User: What surface does this minibinder cover on its target, an Asp23 family protein from Geobacillus?

Target: MNTFRYRKRSAVEATLLTIVMMCVRGQTEVALDDCEVFITVAQGGRCRVTVKMSIRYGAPVMEVCRQLQQHIAEEIAAMTPYVAEAVDIVVKRLVMPEKNA

Starting binder: MSEENYKPKFINENGEEVEIDPDSDEPYFGIHIEEKEDYIELSVTILFKDKKGRLGGLLKVIEVPKEKKEKLKEIIEEAKKELIKKYEEIMKQ

Model: It covers a target strand, the following loop and a neighbouring helix. The binder's first strand pairs with target Ile89 and Val91 through backbone hydrogen bonds, while binder side chains meet Val61, Met62 and Cys65 on the helix and Arg93 through Met96 on the loop. Every structure and binding verdict here comes from prediction, not measurement.

User: Each step modifies the parent, the best design so far. Is binding gained or reduced with the binder substitution M1K?

Model: Reduced, in the prediction. Binder Met1, in a loop, rests against target Ala84 and Glu85; with lysine, no reliable pose emerges. A charge that could complement Glu85 apparently cannot replace methionine's packing.

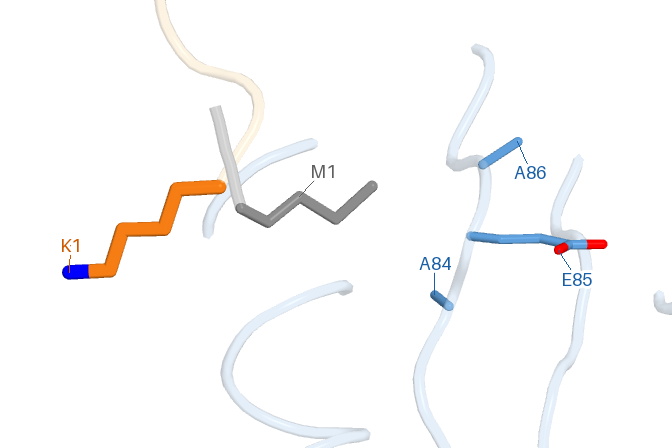
M1K beside target Ala84, Glu85 and Ala86, with the old side chain gray, the new one orange and target residues blue. The close-ups each come from a single predicted structure, whose polar contacts are dashed; the discussion ignores those that don't recur across predictions.

User: Tell me if S43W compromises binding.

Model: Yes, predicted binding is compromised. Ser43, on the binder's fourth strand, only grazes target Arg93. Tryptophan could stack on arginine, but the binder's placement becomes uncertain, perhaps because the ring lacks room.

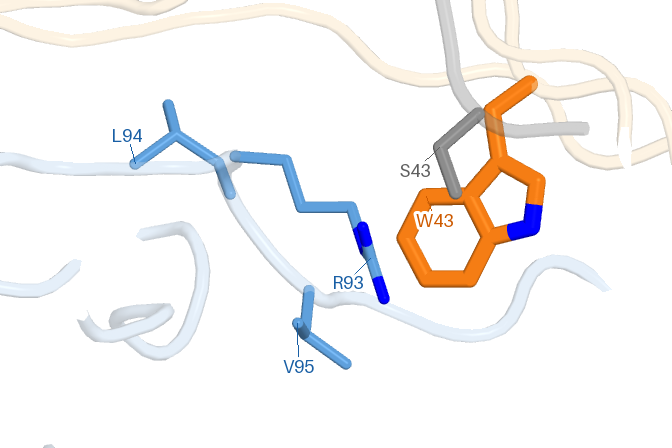
S43W with target Arg93, Leu94 and Val95.

User: Does the variant with E17L and E41G bind more tightly than the parent?

Model: No, less tightly, as modelled. Binder Glu17 forms a salt bridge with target Lys52 and leans on Val90, while binder Glu41 brushes target Arg93. The variant has no dependable pose. Losing the bridge or loosening a strand with glycine could each be responsible.

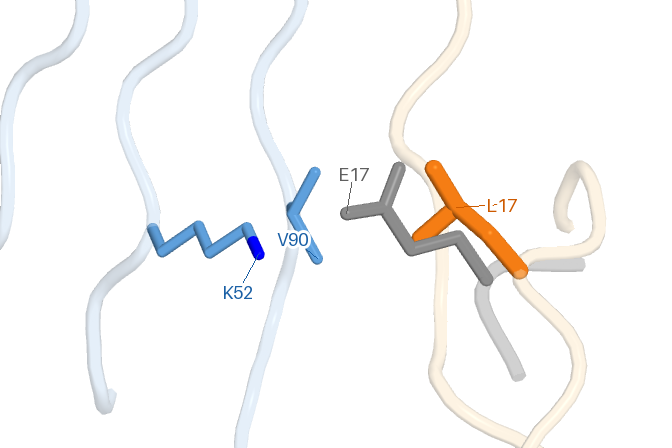
E17L with target Lys52 and Val90.

User: Do E4N and S43P together tend to improve or spoil binding?

Model: They tend to spoil predicted binding. Binder Glu4 and Ser43 only skim target Arg66 and Arg93, respectively, yet the variant cannot be placed reliably. Proline lacks a backbone amide hydrogen and may disrupt the fourth strand, though its effect is not isolated.

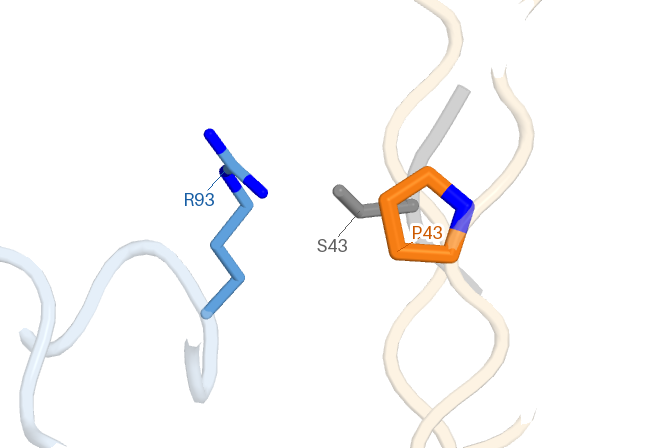
S43P with target Arg93.

User: Is binding gained or reduced with E17I?

Model: Reduced, by prediction, and the pose is unresolved. Isoleucine could still pack against target Val90 but cannot form the salt bridge to Lys52. Like the earlier leucine variant, this suggests that the binder needs the negative charge here.

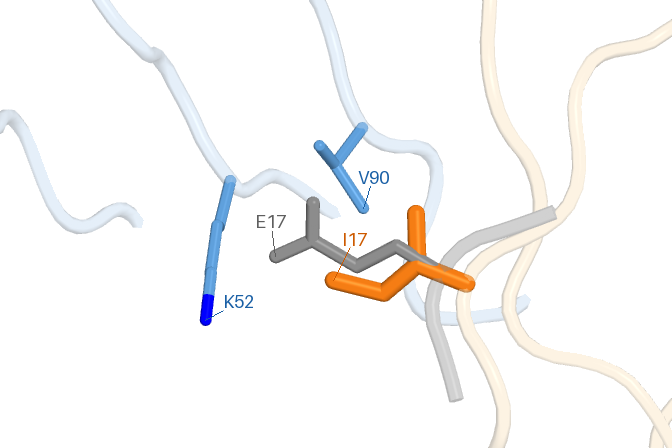
E17I with target Lys52 and Val90.

User: Tell me if G57L compromises binding.

Model: No, predicted binding is about intact, but the pose is different. Binder Gly57 makes a backbone hydrogen bond to target Tyr57. Leucine instead meets target Leu17 and Met21 and pairs its backbone with Val37. This arrangement brings no clear advantage, so the parent stays.

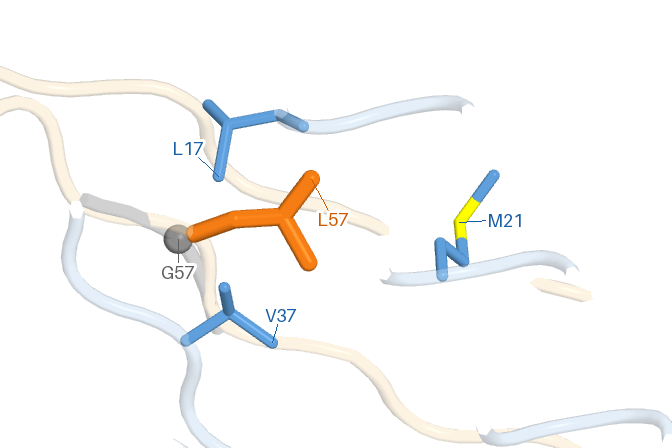
G57L with target Leu17, Met21 and Val37, the old binder laid onto the new pose.

User: Does the L59Y variant bind more tightly than the parent?

Model: No, it is expected to bind less tightly. Leu59, on the binder's fifth strand, nestles among target Tyr57, Leu94, Val95 and Met96. Tyrosine gives no settled pose; its longer, polar-tipped side chain probably fits this hydrophobic patch poorly.

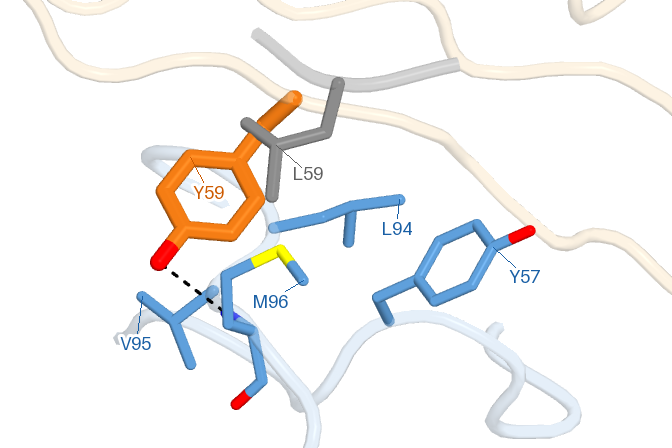
L59Y with target Tyr57, Leu94, Val95 and Met96.

User: Does L58K tend to improve or spoil binding?

Model: It tends to spoil it in the model. Binder Leu58 hardly reaches target Tyr57, yet lysine leaves the complex uncertain. So faint a contact does not explain the loss.

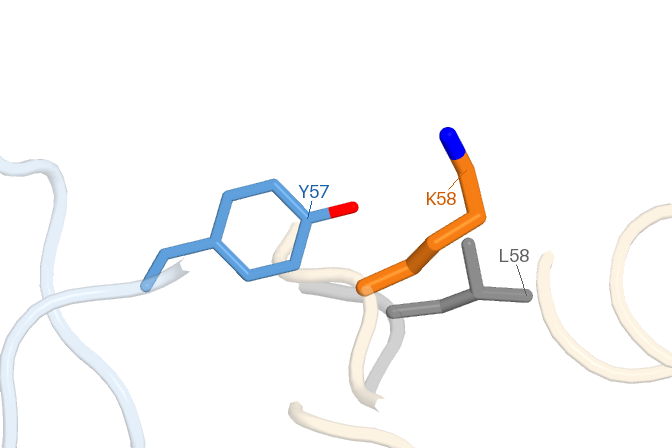
L58K with target Tyr57, the variant laid onto the parent's pose.

User: Is binding gained or reduced with T45W?

Model: Predicted binding is reduced. Thr45, on the binder's fourth strand, sits against target Leu94. Tryptophan yields no trustworthy pose, plausibly because it crowds a space suited to a small residue.

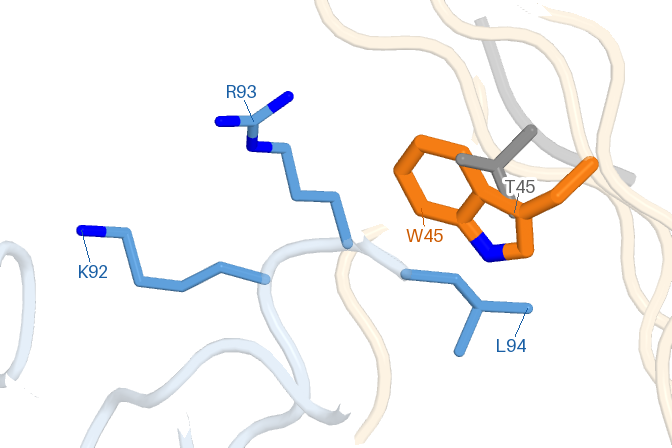
T45W with target Lys92, Arg93 and Leu94.

User: Tell me if I11M compromises binding.

Model: No, computed binding is about the same. Binder Ile11 touches target Val90 and Lys92 and shares a backbone hydrogen bond with Val91. Methionine keeps all but the Val90 contact. Elsewhere, binder Tyr6 trades packing against target Gln69 for a backbone hydrogen bond to it, and binder Ile20 settles against target Met62. These changes may offset each other, and the substitution is not kept.

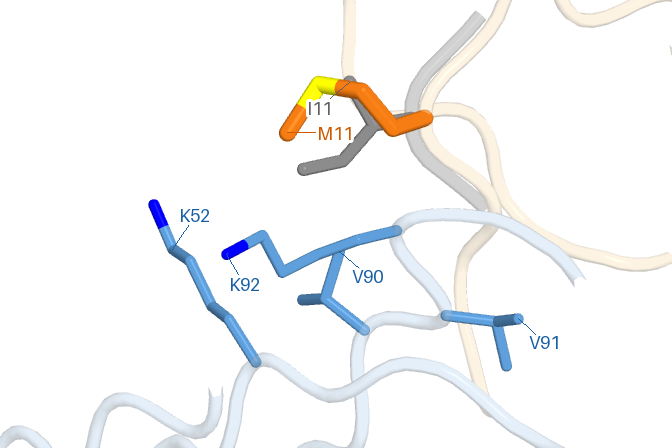
I11M with target Lys52, Val90, Val91 and Lys92.

User: Does the variant with I20V and L58M bind more tightly than the parent?

Model: No, less tightly, according to the prediction. Binder Ile20 and Leu58 make only glancing contact with target Met62 and Tyr57, respectively, and the variant lacks a clear pose. The contacts do not reveal which substitution matters.

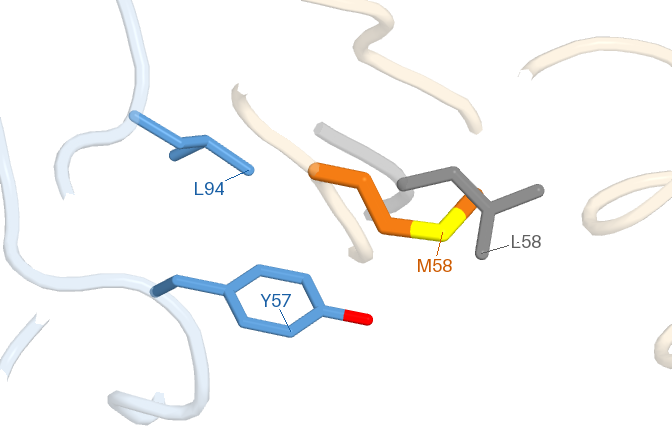
L58M with target Tyr57 and Leu94, the variant laid onto the parent's pose.

User: Let me know whether E3L tends to improve or spoil binding.

Model: It tends to spoil modelled binding. Glu3, in a binder loop, has no lasting target contact, so contacts cannot explain why leucine leaves the placement in doubt.

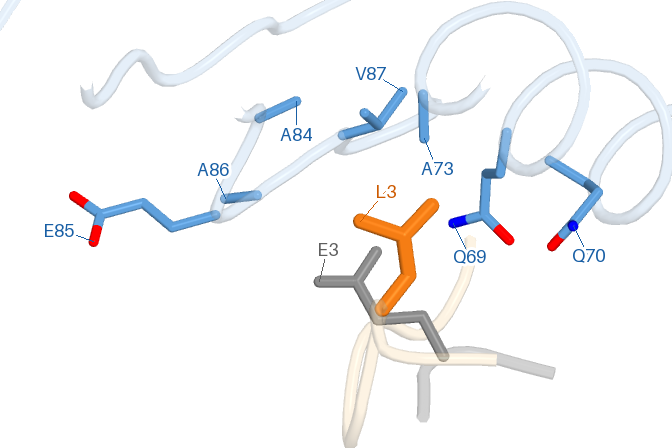
E3L with target residues including Gln69, Ala73 and Glu85.

User: Is binding gained or reduced with H32D?

Model: Reduced, as computed. His32, on the binder's third strand, lies against target Arg93. Aspartate offers a complementary charge but gives no convincing pose, suggesting that the ring's packing matters more. The starting design remains the parent.

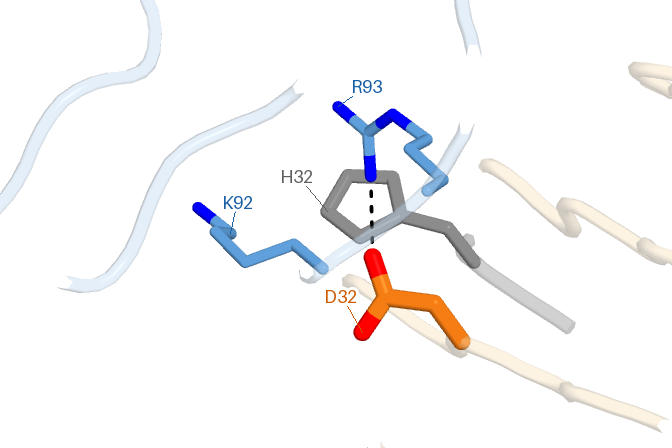
H32D with target Lys92 and Arg93.

User: Tell me if P8V compromises binding.

Model: It doesn't; it greatly strengthens predicted binding, and this variant becomes the parent. Like proline, binder Val8 touches target Met62 and Cys65. However, the pose shifts, and binder Tyr6 gains a backbone hydrogen bond to target Arg66, packing against Ala73 and a hydrogen bond to Ala84's backbone. Valine suits strands better than proline, which may let this segment seat more fully.

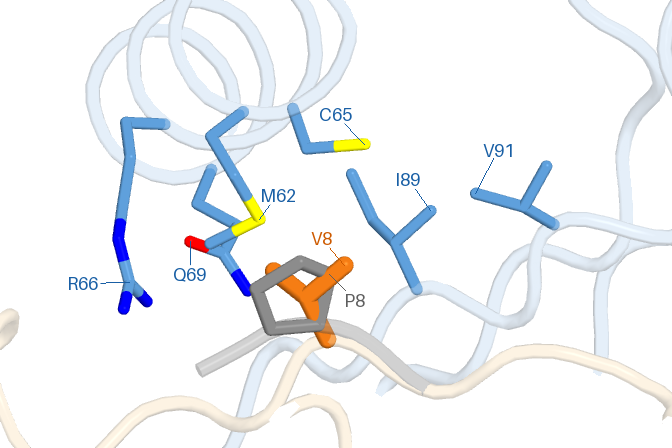
P8V with target Met62, Cys65, Arg66, Gln69, Ile89 and Val91.

User: Does the F10V variant bind more tightly than this parent?

Model: No, far less tightly in the prediction. Phe10, on the binder's first strand, presses against target Val91, which valine scarcely reaches. The large ring probably fills space that valine leaves empty.

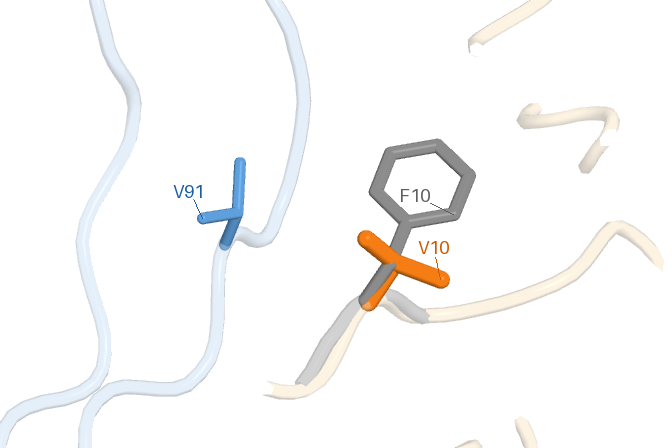
F10V with target Val91.

User: Do V8I and I46M together tend to improve or spoil binding?

Model: They tend to improve predicted binding, and both pass into the new parent. Binder Ile8 keeps target Met62 and Cys65 and, with one more carbon, also reaches Arg66 and Gln69. Binder position 46 has no consistent target contact before or after. Broader packing on the helix is a plausible cause, but neither substitution is tested alone.

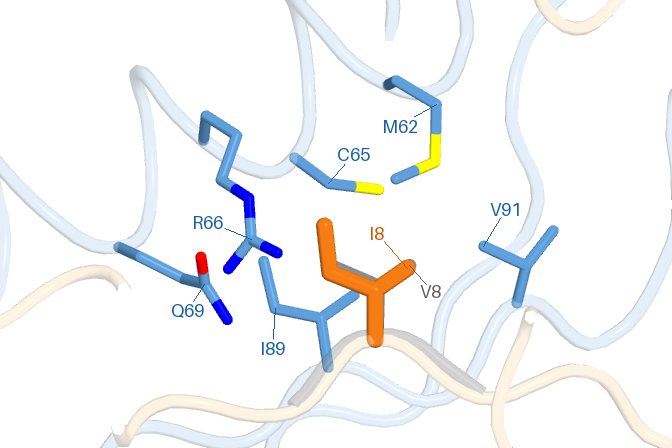
V8I with target Met62, Cys65, Arg66, Gln69, Ile89 and Val91.

User: Is binding gained or reduced with I20V alone?

Model: Sharply reduced, as modelled. In this parent, binder loop residue Ile20 rests on target Met62, and valine does too. The shorter side chain may cover the methionine less fully, but the contacts do not explain so large a drop.

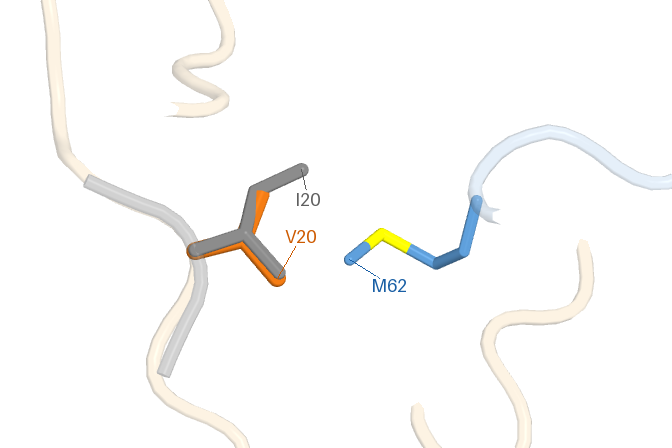
I20V with target Met62.

User: Tell me if F10L with H32N compromises binding.

Model: Yes, predicted binding is severely compromised. Binder Leu10 and Asn32 still meet target Val91 and Arg93, respectively, but binder Ile11 loses its backbone bond to target Val91 and its contact with Lys92. Binder Leu47 moves from target Leu94 to Val61. New salt bridges from binder Glu34 and Glu41 to target Arg93 apparently cannot compensate. Frayed strand pairing may be the cause, with neither substitution singled out.

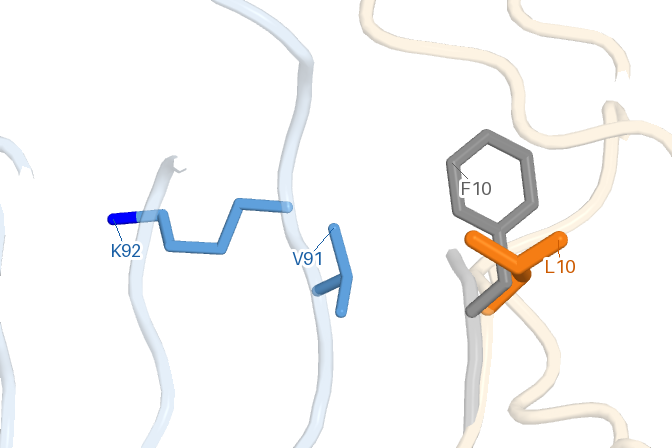
F10L with target Val91 and Lys92.

User: Does the T45L variant bind more tightly than the parent?

Model: No, it is predicted to bind far less tightly. Leucine still touches target Leu94, but binder Leu47 loses that contact and binder Ile20 leaves target Met62, although binder Gly57 gains a backbone hydrogen bond to target Tyr57. As with tryptophan, extra bulk may disturb the surrounding fit.

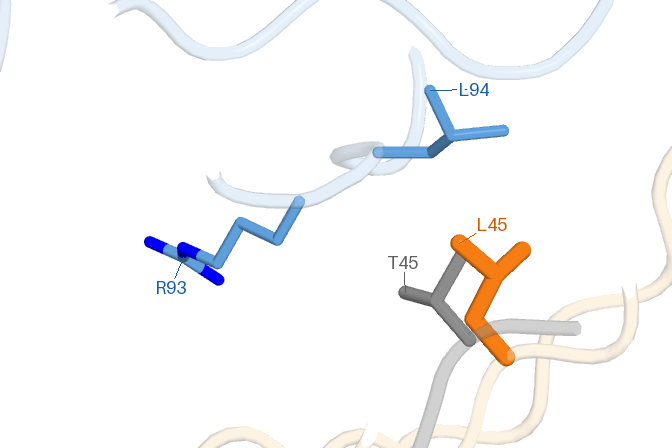
T45L with target Arg93 and Leu94.

User: Which design is best overall?

Model: The one carrying Ile8, reached through P8V and then V8I, together with I46M. Its predicted binding is far better than the start's, and its interface is modelled with confidence.

Final binder: MSEENYKIKFINENGEEVEIDPDSDEPYFGIHIEEKEDYIELSVTMLFKDKKGRLGGLLKVIEVPKEKKEKLKEIIEEAKKELIKKYEEIMKQ

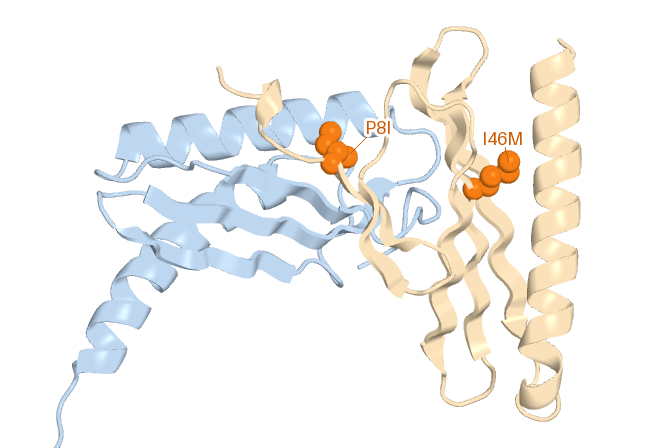
The whole final complex, with the target pale blue, the binder pale orange and side chains that differ from the start as orange spheres.

User: What does this target want from a binder?

Model: The predictions favor a binder strand whose backbone, at Lys7, Lys9 and Ile11, pairs with target Ile89 and Val91. Along it, they favor a branched hydrophobic residue at position 8 against the target helix, phenylalanine at 10 over target Val91, and isoleucine or methionine at 11. Just before the strand, binder Tyr6 adds packing and hydrogen bonds.

Around this core, they favor binder Glu17 for its charge opposite target Lys52, Ile20 on target Met62, the His32 ring against target Arg93, a small Thr45 beside target Leu94, and Leu59 in the target's hydrophobic loop patch.

In the binder, they disfavor proline at 8 and possibly 43, smaller side chains at 10 or 20, added bulk at 43, 45 or 59, and a hydrophobic residue at 17. New charges at 1, 32 or 58 also fare worse, even where an opposite target charge lies nearby.